# Variants of a nanobody against a tail assembly chaperone

The target, a tail assembly chaperone: MTTTAKTTRSAKAKAGRFYEILKEVGAEPYTLTPEIQIPRMGIDARNRWRDASYLSLQESVLQAQALASGAKHERKDFSETIERCLLGGQYDAVRELFADNAAAWDVFLNEIREFNKVDGTDLEVDEGKGDAPETSESSG

The starting nanobody, numbered sequentially along its chain: QLQLVESGGGLVQAGGSMRLSCAASRNIYGLWVGWHRQAPGKQRELVAKILVDIPLYADSVKGRFTISRDNTKNTVYLQMNSLKVEDTAVYYCAAGWQGDIYAYWGQGTQVTVSS

This is the structural model for those sequences.
Amino acid sequence: MTTTAKTTRSAKAKAGRFYEILKEVGAEPYTLTPEIQIPRMGIDARNRWRDASYLSLQESVLQAQALASGAKHERKDFSETIERCLLGGQYDAVRELFADNAAAWDVFLNEIREFNKVDGTDLEVDEGKGDAPETSESSG
Amino acid sequence: QLQLVESGGGLVQAGGSMRLSCAASRNIYGLWVGWHRQAPGKQRELVAKILVDIPLYADSVKGRFTISRDNTKNTVYLQMNSLKVEDTAVYYCAAGWQGDIYAYWGQGTQVTVSS
């Protein structure tokens, strides 16, 4: 209402749907320190994050099932793969910064997940998709 | 900014039952969700946790408490039966992405079991 008059002819390219989406999501990096800024995951990183997270969830389910029945399960660890997807090129610097405080590290990892807007929807199994990171089935 | 809101606490006589609810502000599929409790002067302890549909319980509550999840409502429940005075505590709902690490905590709900 108050600012719509400014999006007339000269600002037309910046008023297209792509720019509206950027405005809704935010384009600024996550600033951890003045020296360490972490961009949002790109498409390829998010796809890799999703694949690794599915595998990690499967291992967690197997471990939970084993604990419930009194069995043992040797859990495969996907945590570094997931963390590298979230942090990109800043992984080594951030890991070193938190090296002595695991609780702070956990708090930070949750914040970076929130920043990337990832939640259970990304991991939920649908009818046309298996439990593993395989190609989706499309019959439509 | 996942938010967890507990409800259902209150006063109950020993031997009674009570059901706690934990409502999440968004989809929590794939997260561990756990109920923890803290009695006055005691350390906070895990009571029960659930991943997907797999429940796990502390020995002190096995057979008396049941944790369950309604994924369509982003809600986790703790049904507490055969309550004892020792179950008196503030009960917290907690959630986390990996292992037993809980990054999201509710405000807590008081459960008081009178003799």
């Amino acid at each position: 209402m108050t600012t719509t008059a400014k999006t007339t002819r000269s600002a037309k390219a910046k008023a297209g749907r792509f720019y509206e989406i950027l405005k809704e999501v935010g384009a600024e990096p996550y600033t951890l320190t003045p020296e360490i800024q972490i961009p949002r995951m790109g498409i390829d990183a998010r796809n890799r994050w999703r694949d690794a997270s599915y595998l990690s969830l499967q291992e967690s389910v197997l471990q939970a099932q084993a604990l419930a029945s009194g069995a043992k399960h040797e859990r495969k660890d996907f945590s570094e793969t997931i963390e590298r997807c979230l942090l990109g090129g800043q992984y080594d610097a951030v890991r070193e910064l938190f090296a002595d405080n695991a609780a702070a590290w956990d708090v930070f990892l949750n914040e970076i997940r929130e920043f990337n807007k990832v939640d259970g929807t990304d991991l939920e199994v649908d009818e046309g998709k298996g439990d593993a990171p395989e190609t989706s089935e499309s019959s439509g | 900014q996942l938010q967890l809101v507990e409800s259902g606490g209150g006063l109950v006589q020993a031997g009674g039952s009570m059901r706690l609810s934990c409502a999440a502000s968004r989809n929590i599929y794939g997260l561990w969700v756990g109920w923890h409790r803290q009695a006055p002067g005691k350390q906070r302890e895990l009571v029960a946790k659930i991943l997907v549909d797999i429940p796990l319980y502390a020995d002190s509550v096995k057979g008396r408490f049941t944790i369950s999840r309604d994924n369509t409502k982003n809600t986790v429940y703790l049904q507490m039966n055969s309550l004892k005075v020792e179950d008196t505590a503030v009960y917290y709902c907690a959630a986390g992405w990996q292992g037993d690490i809980y990054a999201y905590w509710g405000q807590g709900t008081q459960v008081t079991v009178s003799s």

All structures and binding outcomes here are computational predictions, and none has been measured.

## Step 1: R26->N and Y29->L

The starting nanobody is the first template, the design to which mutations are added and compared. In its CDR1, R26 forms a salt bridge with target E114 and rests against D119, while Y29 lies against target L57, G120, L123 and E124.

Predicted affinity decreases sharply, and the template is kept. No reliable binding mode emerges. Asparagine lacks the charge and leucine the broad ring, so either loss could be responsible.

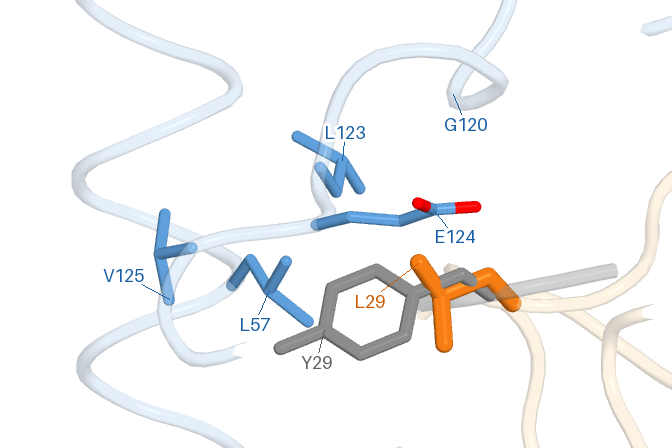
Y29->L near target L57, G120, L123 and E124, with the old side chain gray, the new one orange and target residues blue. The close-ups each come from a single predicted structure, whose polar contacts are dashed; a bond that most other predictions lack is treated as absent in the text.

## Step 2: R26->S and W32->L

Serine replaces the arginine that reaches target E114 and D119. Leucine replaces W32, a CDR1 residue resting on target A64.

The variant is far inferior by the score and is set aside. Its placement on the target is uncertain. The missing salt bridge is a plausible cause, although shrinking the tryptophan may matter as much.

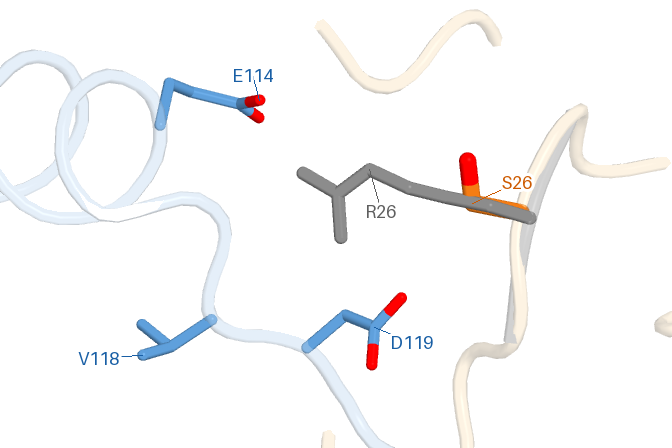
R26->S, overlaid on the template's pose, beside target E114, V118 and D119.

## Step 3: N27->H and W32->D

Binder N27 lies against target G120 and T121, making a backbone-to-backbone hydrogen bond with G120 and further hydrogen bonds to T121 and E124. It becomes histidine, and W32, over target A64, becomes aspartate.

A large decrease in predicted affinity follows, leaving the template as it is. The complex cannot be modelled with confidence. Histidine may not reproduce asparagine's bonding geometry, and aspartate would bring a charge to a nonpolar contact.

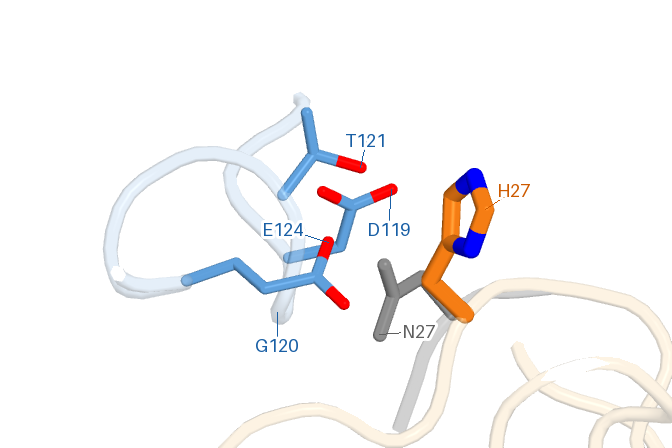
N27->H, overlaid on the template's pose, near target G120, T121 and E124.

## Step 4: Y29->V and W32->Q

Two aromatic residues of CDR1 change: Y29, which spans target L57, G120, L123 and E124, and W32, which meets target A64.

By the score this pair is greatly inferior, and it is dropped. No dependable pose is found. Valine is probably too short to bridge the target's helix and loop as tyrosine does, while glutamine offers less nonpolar surface than tryptophan.

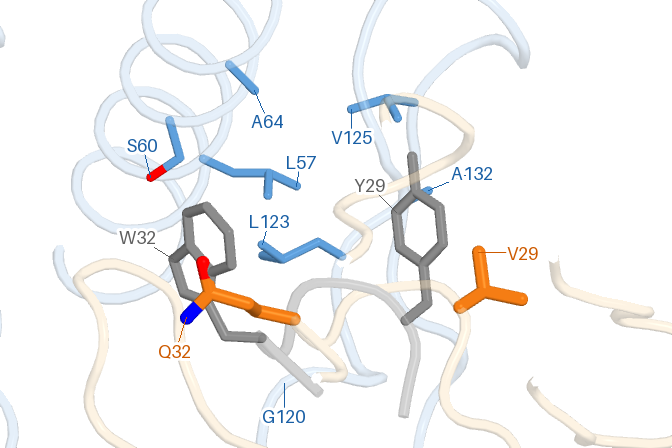
Y29->V and W32->Q with target L57, S60, A64, G120 and L123.

## Step 5: I54->V and Y104->S

In CDR2, I54 sits against target A64 and Q65 and becomes valine. In CDR3, Y104 covers target N110 and E114, hydrogen bonding to the latter, and becomes serine.

Predicted affinity increases, and the variant becomes the template. V54 keeps both of isoleucine's partners, whereas S104 has no lasting contact. Elsewhere, binder N71 gains a hydrogen bond to target E124, and binder W97 gains contact with target W49 and V118. These additions may outweigh the lost ring, but neither mutation can be credited alone.

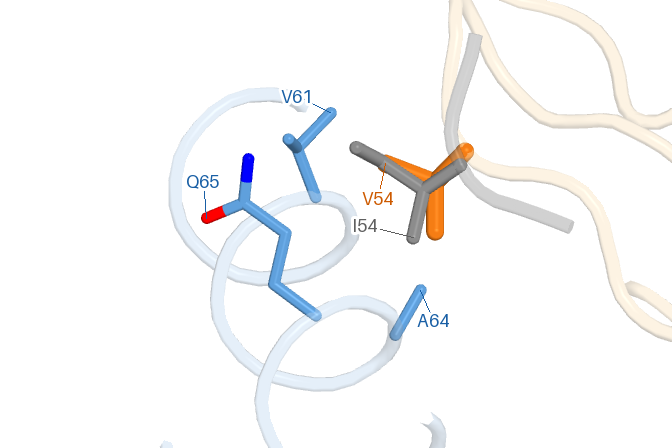
I54->V beside target V61, A64 and Q65.

## Step 6: Y29->F and L51->G

Binder Y29, against target L57, G120, L123 and E124, gives up its hydroxyl. L51 of CDR2, which rests on target L57, S60 and V61, becomes glycine.

The template stays, as predicted affinity decreases steeply. The variant has no well-defined pose. Glycine would uncover a largely hydrophobic patch of helix and could loosen CDR2, though a role for the hydroxyl cannot be excluded.

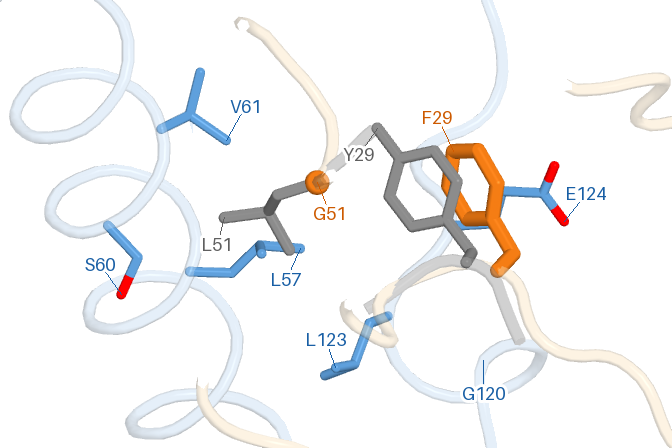
Y29->F and L51->G, overlaid on the template's pose, with target L57, S60, V61, L123 and E124.

## Step 7: W32->I and L51->M

Both mutations exchange one hydrophobic side chain for another, at W32 over target A64 and at L51 over target L57, S60 and V61.

The result is far inferior by the score and is not retained. Its binding geometry is unresolved. Hydrophobicity alone seems insufficient, and at least one of these positions probably needs a particular shape.

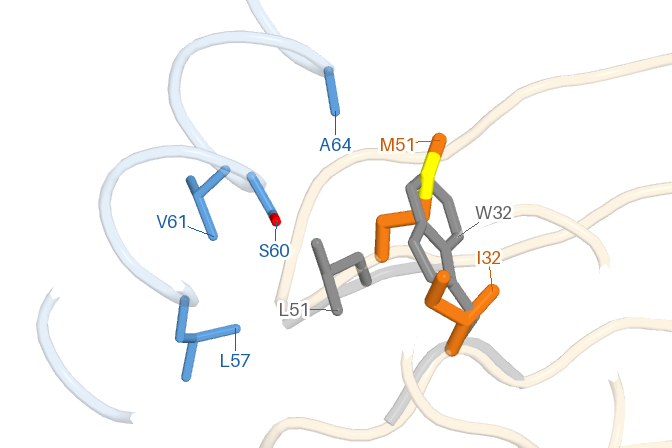
L51->M and W32->I, overlaid on the template's pose, with target L57, S60, V61 and A64.

## Step 8: Q98->K and G99->E

Neighbouring CDR3 residues take opposite charges. In the template, Q98 only grazes target D106, and G99 has no persistent partner.

This variant is superior by the score and is carried forward as the template. K98 still just grazes target D106, and E99 brushes target L67. Such light contacts do not explain the gain. Attraction between the lysine and D106, or a less flexible loop, might contribute.

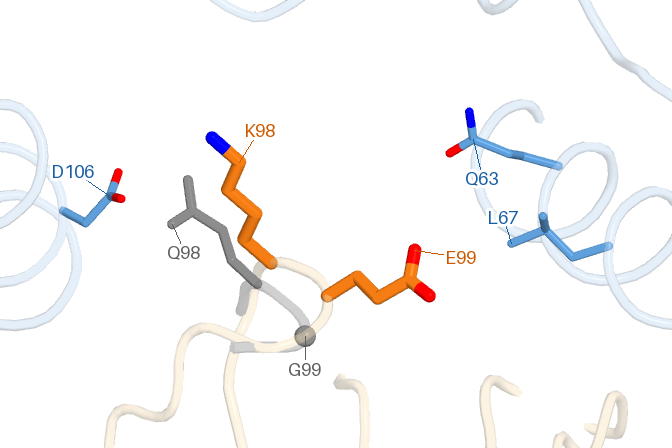
Q98->K and G99->E near target Q63, L67 and D106.

## Step 9: L51->W and I101->V

Tryptophan takes the place of L51, which meets target L57, S60 and V61. Valine replaces I101 of CDR3, which leans on target D106.

Predicted affinity decreases greatly, so both mutations are discarded. No trustworthy complex is obtained. The indole may be too bulky for leucine's place on the helix, and valine may reach D106 less well.

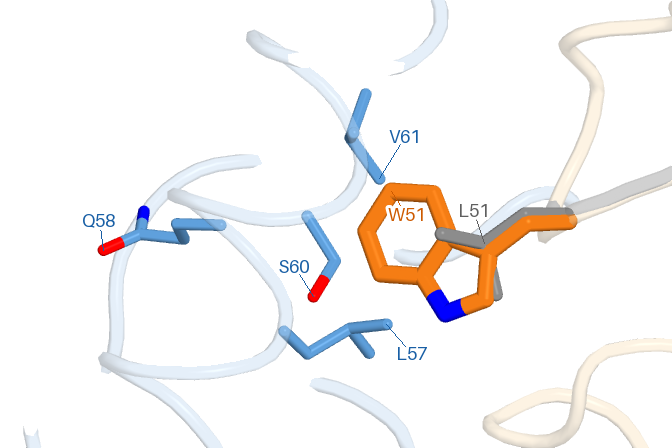
L51->W, overlaid on the template's pose, against target L57, Q58, S60 and V61.

## Step 10: D53->R and S104->Y

The charge at CDR2 position 53 is reversed, and tyrosine returns to CDR3 position 104. Neither D53 nor S104 is in steady contact with the target.

An increase in predicted affinity makes this the new template. Y104 lies against target N110 and E114 and hydrogen bonds to both. R53 finds no stable partner, and binder N27 loses its hydrogen bond to target T121. Tyrosine offers the more visible explanation, but arginine could help through longer-range attraction to the target's acidic loop.

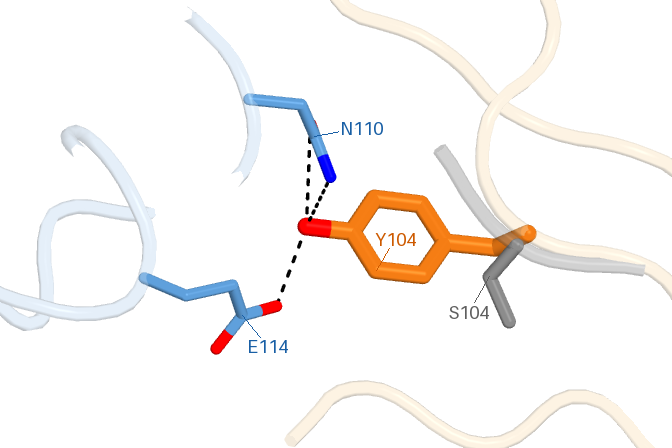
S104->Y beside target N110 and E114.

## Step 11: N27->S and V54->A

Binder N27 now rests on target G120, bonds to its backbone and hydrogen bonds to target E124. It becomes serine, while V54, against target A64 and Q65, becomes alanine.

By the score the variant is far inferior, and the template holds. No convincing pose is predicted. Both side chains are shorter and may fall short of their partners.

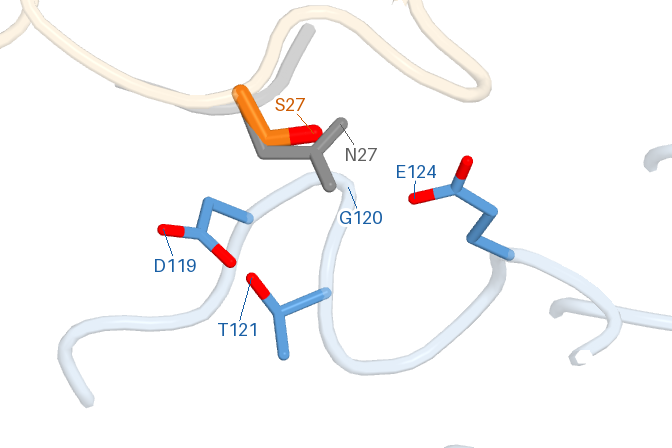
N27->S, overlaid on the template's pose, near target G120, T121 and E124.

## Step 12: P55->I and K98->H

Isoleucine replaces P55 of CDR2, which lightly touches target A68. Histidine replaces K98, which skims target D106.

Predicted affinity decreases by a wide margin, and the pair is left behind. The nanobody shifts, with I55 grazing target E134 and T135 and H98 grazing target R113. Binder N27 and V54 gain contact with target T121 and V61 respectively, but binder L56 loses target A68. Proline may have been holding CDR2 in shape, or the lysine's charge may be missed.

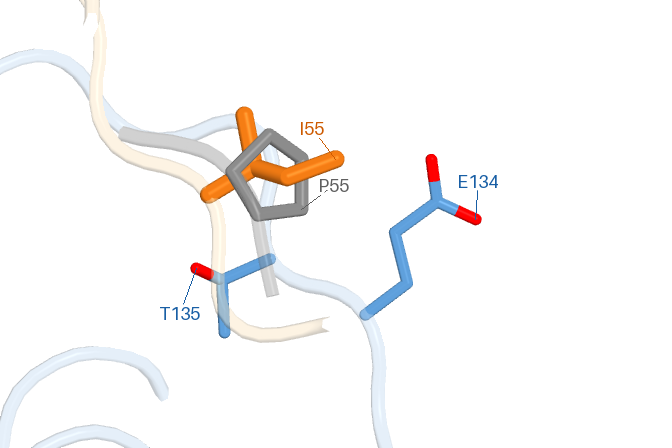
P55->I near target E134 and T135, with the template overlaid on the new pose.

## Step 13: W32->Y and Y104->T

W32, which in this template only brushes target A64, becomes tyrosine. Y104, lying against and hydrogen bonded to target N110 and E114, becomes threonine.

The combination is greatly inferior by the score and is not adopted. Its pose is uncertain. Threonine probably cannot reach tyrosine's partners, yet an earlier template managed with serine there. The tryptophan may therefore matter too, perhaps as support for the binder's loops.

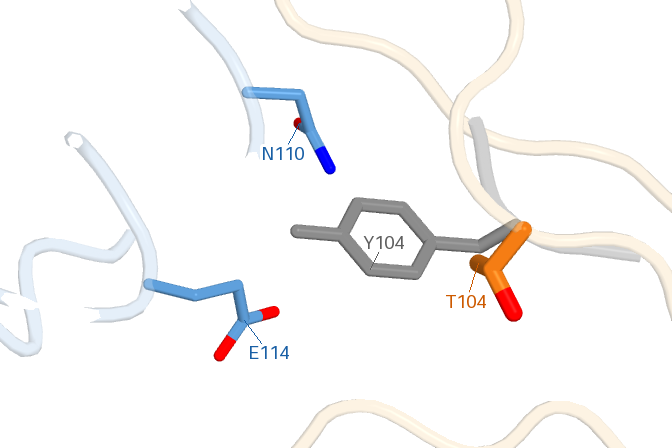
Y104->T, overlaid on the template's pose, beside target N110 and E114.

## Step 14: G30->S and V54->N

G30 of CDR1, in marginal contact with target L57 and L123, gains a side chain. V54, on target A64 and Q65, becomes polar.

There is a steep decrease in predicted affinity, and the template is unchanged. The variant cannot be placed reliably. Serine might crowd the loop, and asparagine might shed water without finding a compensating hydrogen bond.

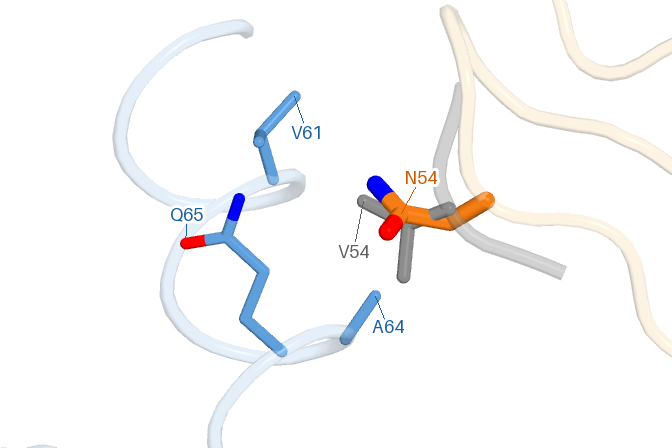
V54->N with target V61, A64 and Q65.

## Step 15: I28->V and V52->P

Valine replaces I28 of CDR1, which just reaches target G120. Proline replaces V52 of CDR2, which sits against target L57 and V61.

Far inferior by the score, this variant is also dropped. No clear binding mode appears. Proline restricts the backbone and could distort CDR2, although trimming I28 may disturb CDR1 as well.

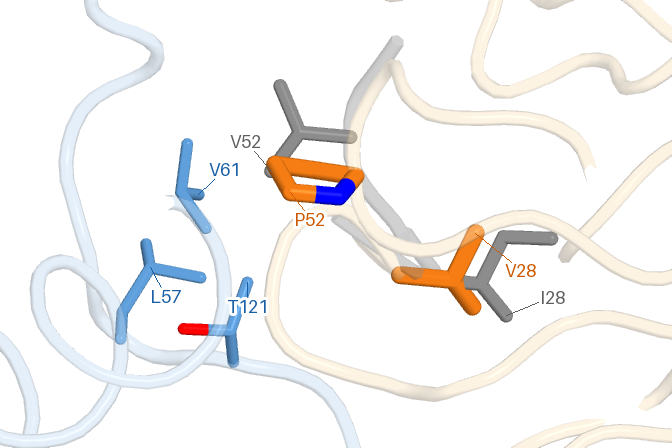
V52->P and I28->V with target L57, V61 and T121.

## Step 16: Y29->R and Y102->F

Arginine replaces the tyrosine set among target L57, G120, L123 and E124. Y102 of CDR3, which has no regular target contact, becomes phenylalanine.

Predicted affinity decreases sharply, and the template remains. R29 still meets target E124, and adds a hydrogen bond to the V125 backbone and a salt bridge with E127. Binder R53 also leans on target E127 and bonds to its backbone, while F102 stays unengaged. However, position 29 leaves target L57, G120 and L123, and binder N27 loses its bond to E124. New polar contacts apparently cannot repay those losses.

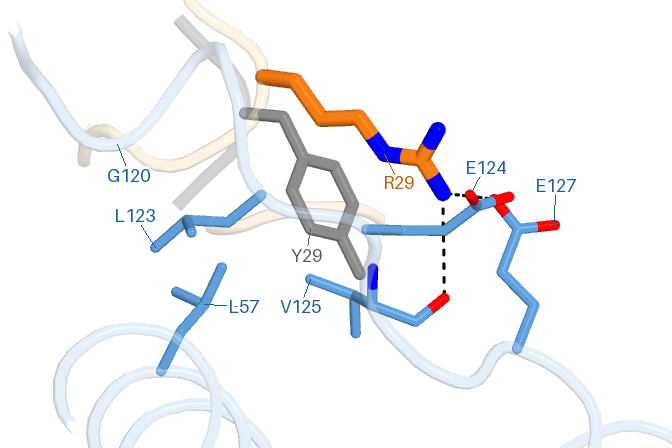
Y29->R among target L57, G120, L123, E124, V125 and E127.

## Step 17: L51->H and Y104->P

Histidine replaces L51 over target L57, S60 and V61. Proline replaces Y104, the partner of target N110 and E114.

The variant proves far inferior by the score and is passed over. Its position on the target is unresolved. Histidine likely suits the nonpolar patch poorly, while proline removes tyrosine's hydrogen bonding and may bend CDR3.

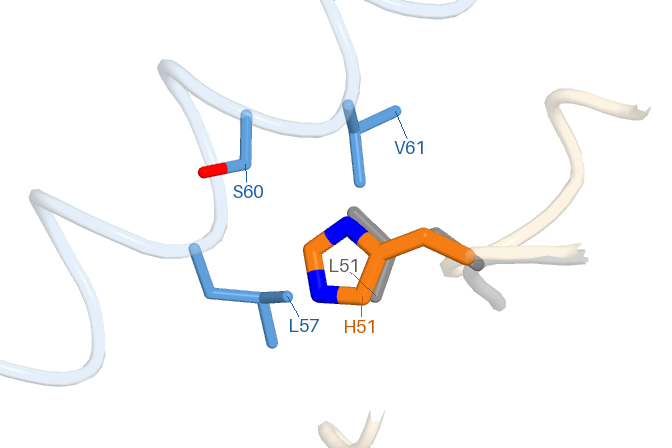
L51->H, overlaid on the template's pose, against target L57, S60 and V61.

## Step 18: Y29->S and Y104->W

Two binder tyrosines change. Y29, against target L57, G120, L123 and E124, becomes serine, and Y104, bonded to target N110 and E114, becomes tryptophan.

A large decrease in predicted affinity leaves the template in place. No reliable complex is predicted. Serine would leave the ring's space unfilled, and tryptophan may not reproduce tyrosine's hydrogen bonds.

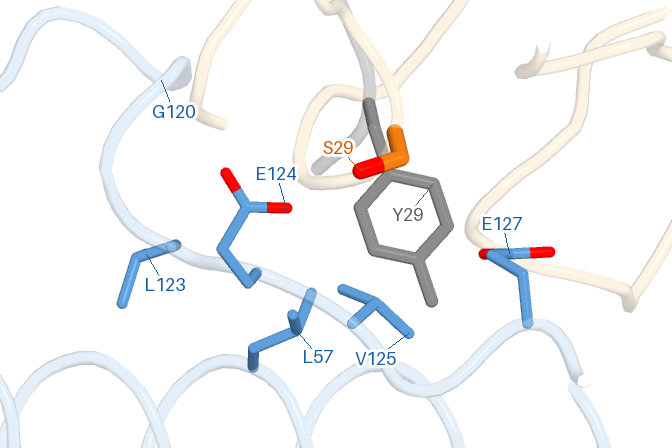
Y29->S with target L57, G120, L123 and E124.

## The resulting nanobody

The best design is the template from step 10, which is far superior to the start by the score. It carries D53->R, I54->V, Q98->K and G99->E, with the original tyrosine back at position 104.

Its sequence: QLQLVESGGGLVQAGGSMRLSCAASRNIYGLWVGWHRQAPGKQRELVAKILVRVPLYADSVKGRFTISRDNTKNTVYLQMNSLKVEDTAVYYCAAGWKEDIYAYWGQGTQVTVSS

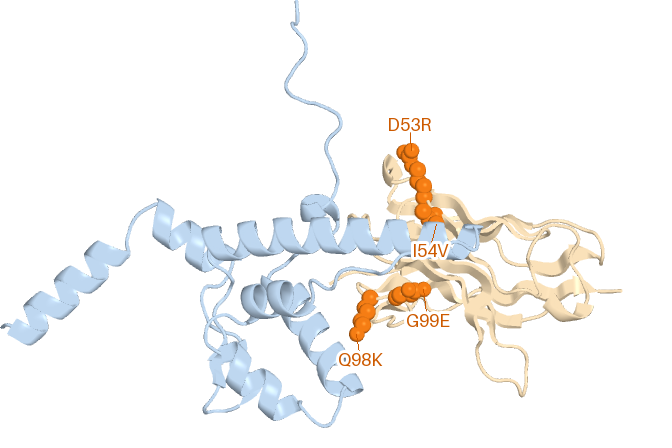
The whole final complex, with the target pale blue, the binder pale orange and side chains that differ from the start as orange spheres.

## What the target wants from a binder

In the confidently modelled final complex, CDR2 covers the target helix from L57 to A68 with L51, V52, V54 and L56. The predictions favor branched aliphatic side chains here, with isoleucine also accommodated at 54.

In CDR1 they favor arginine at 26 to pair with target E114, asparagine at 27 to hydrogen bond with target G120 and E124, and a tyrosine ring at 29 to span target L57 and L123.

In CDR3, the broad ring of W97 meets target R113, V118, D119 and L123, while the nonpolar I101 and A103 rest on target D106 and N110 respectively. Tyrosine at 104 suits target N110 and E114, though it is not indispensable. The charged R53, K98 and E99 accompany predicted gains despite little or no direct contact.

Because mutations come in pairs, individual warnings are tentative. The predictions disfavor variants that replace binder Y29, W32 or L51, even with similar residues, or that alter R26 or N27. They also disfavor those with alanine or asparagine at 54, or with a proline added to or removed from the binding loops.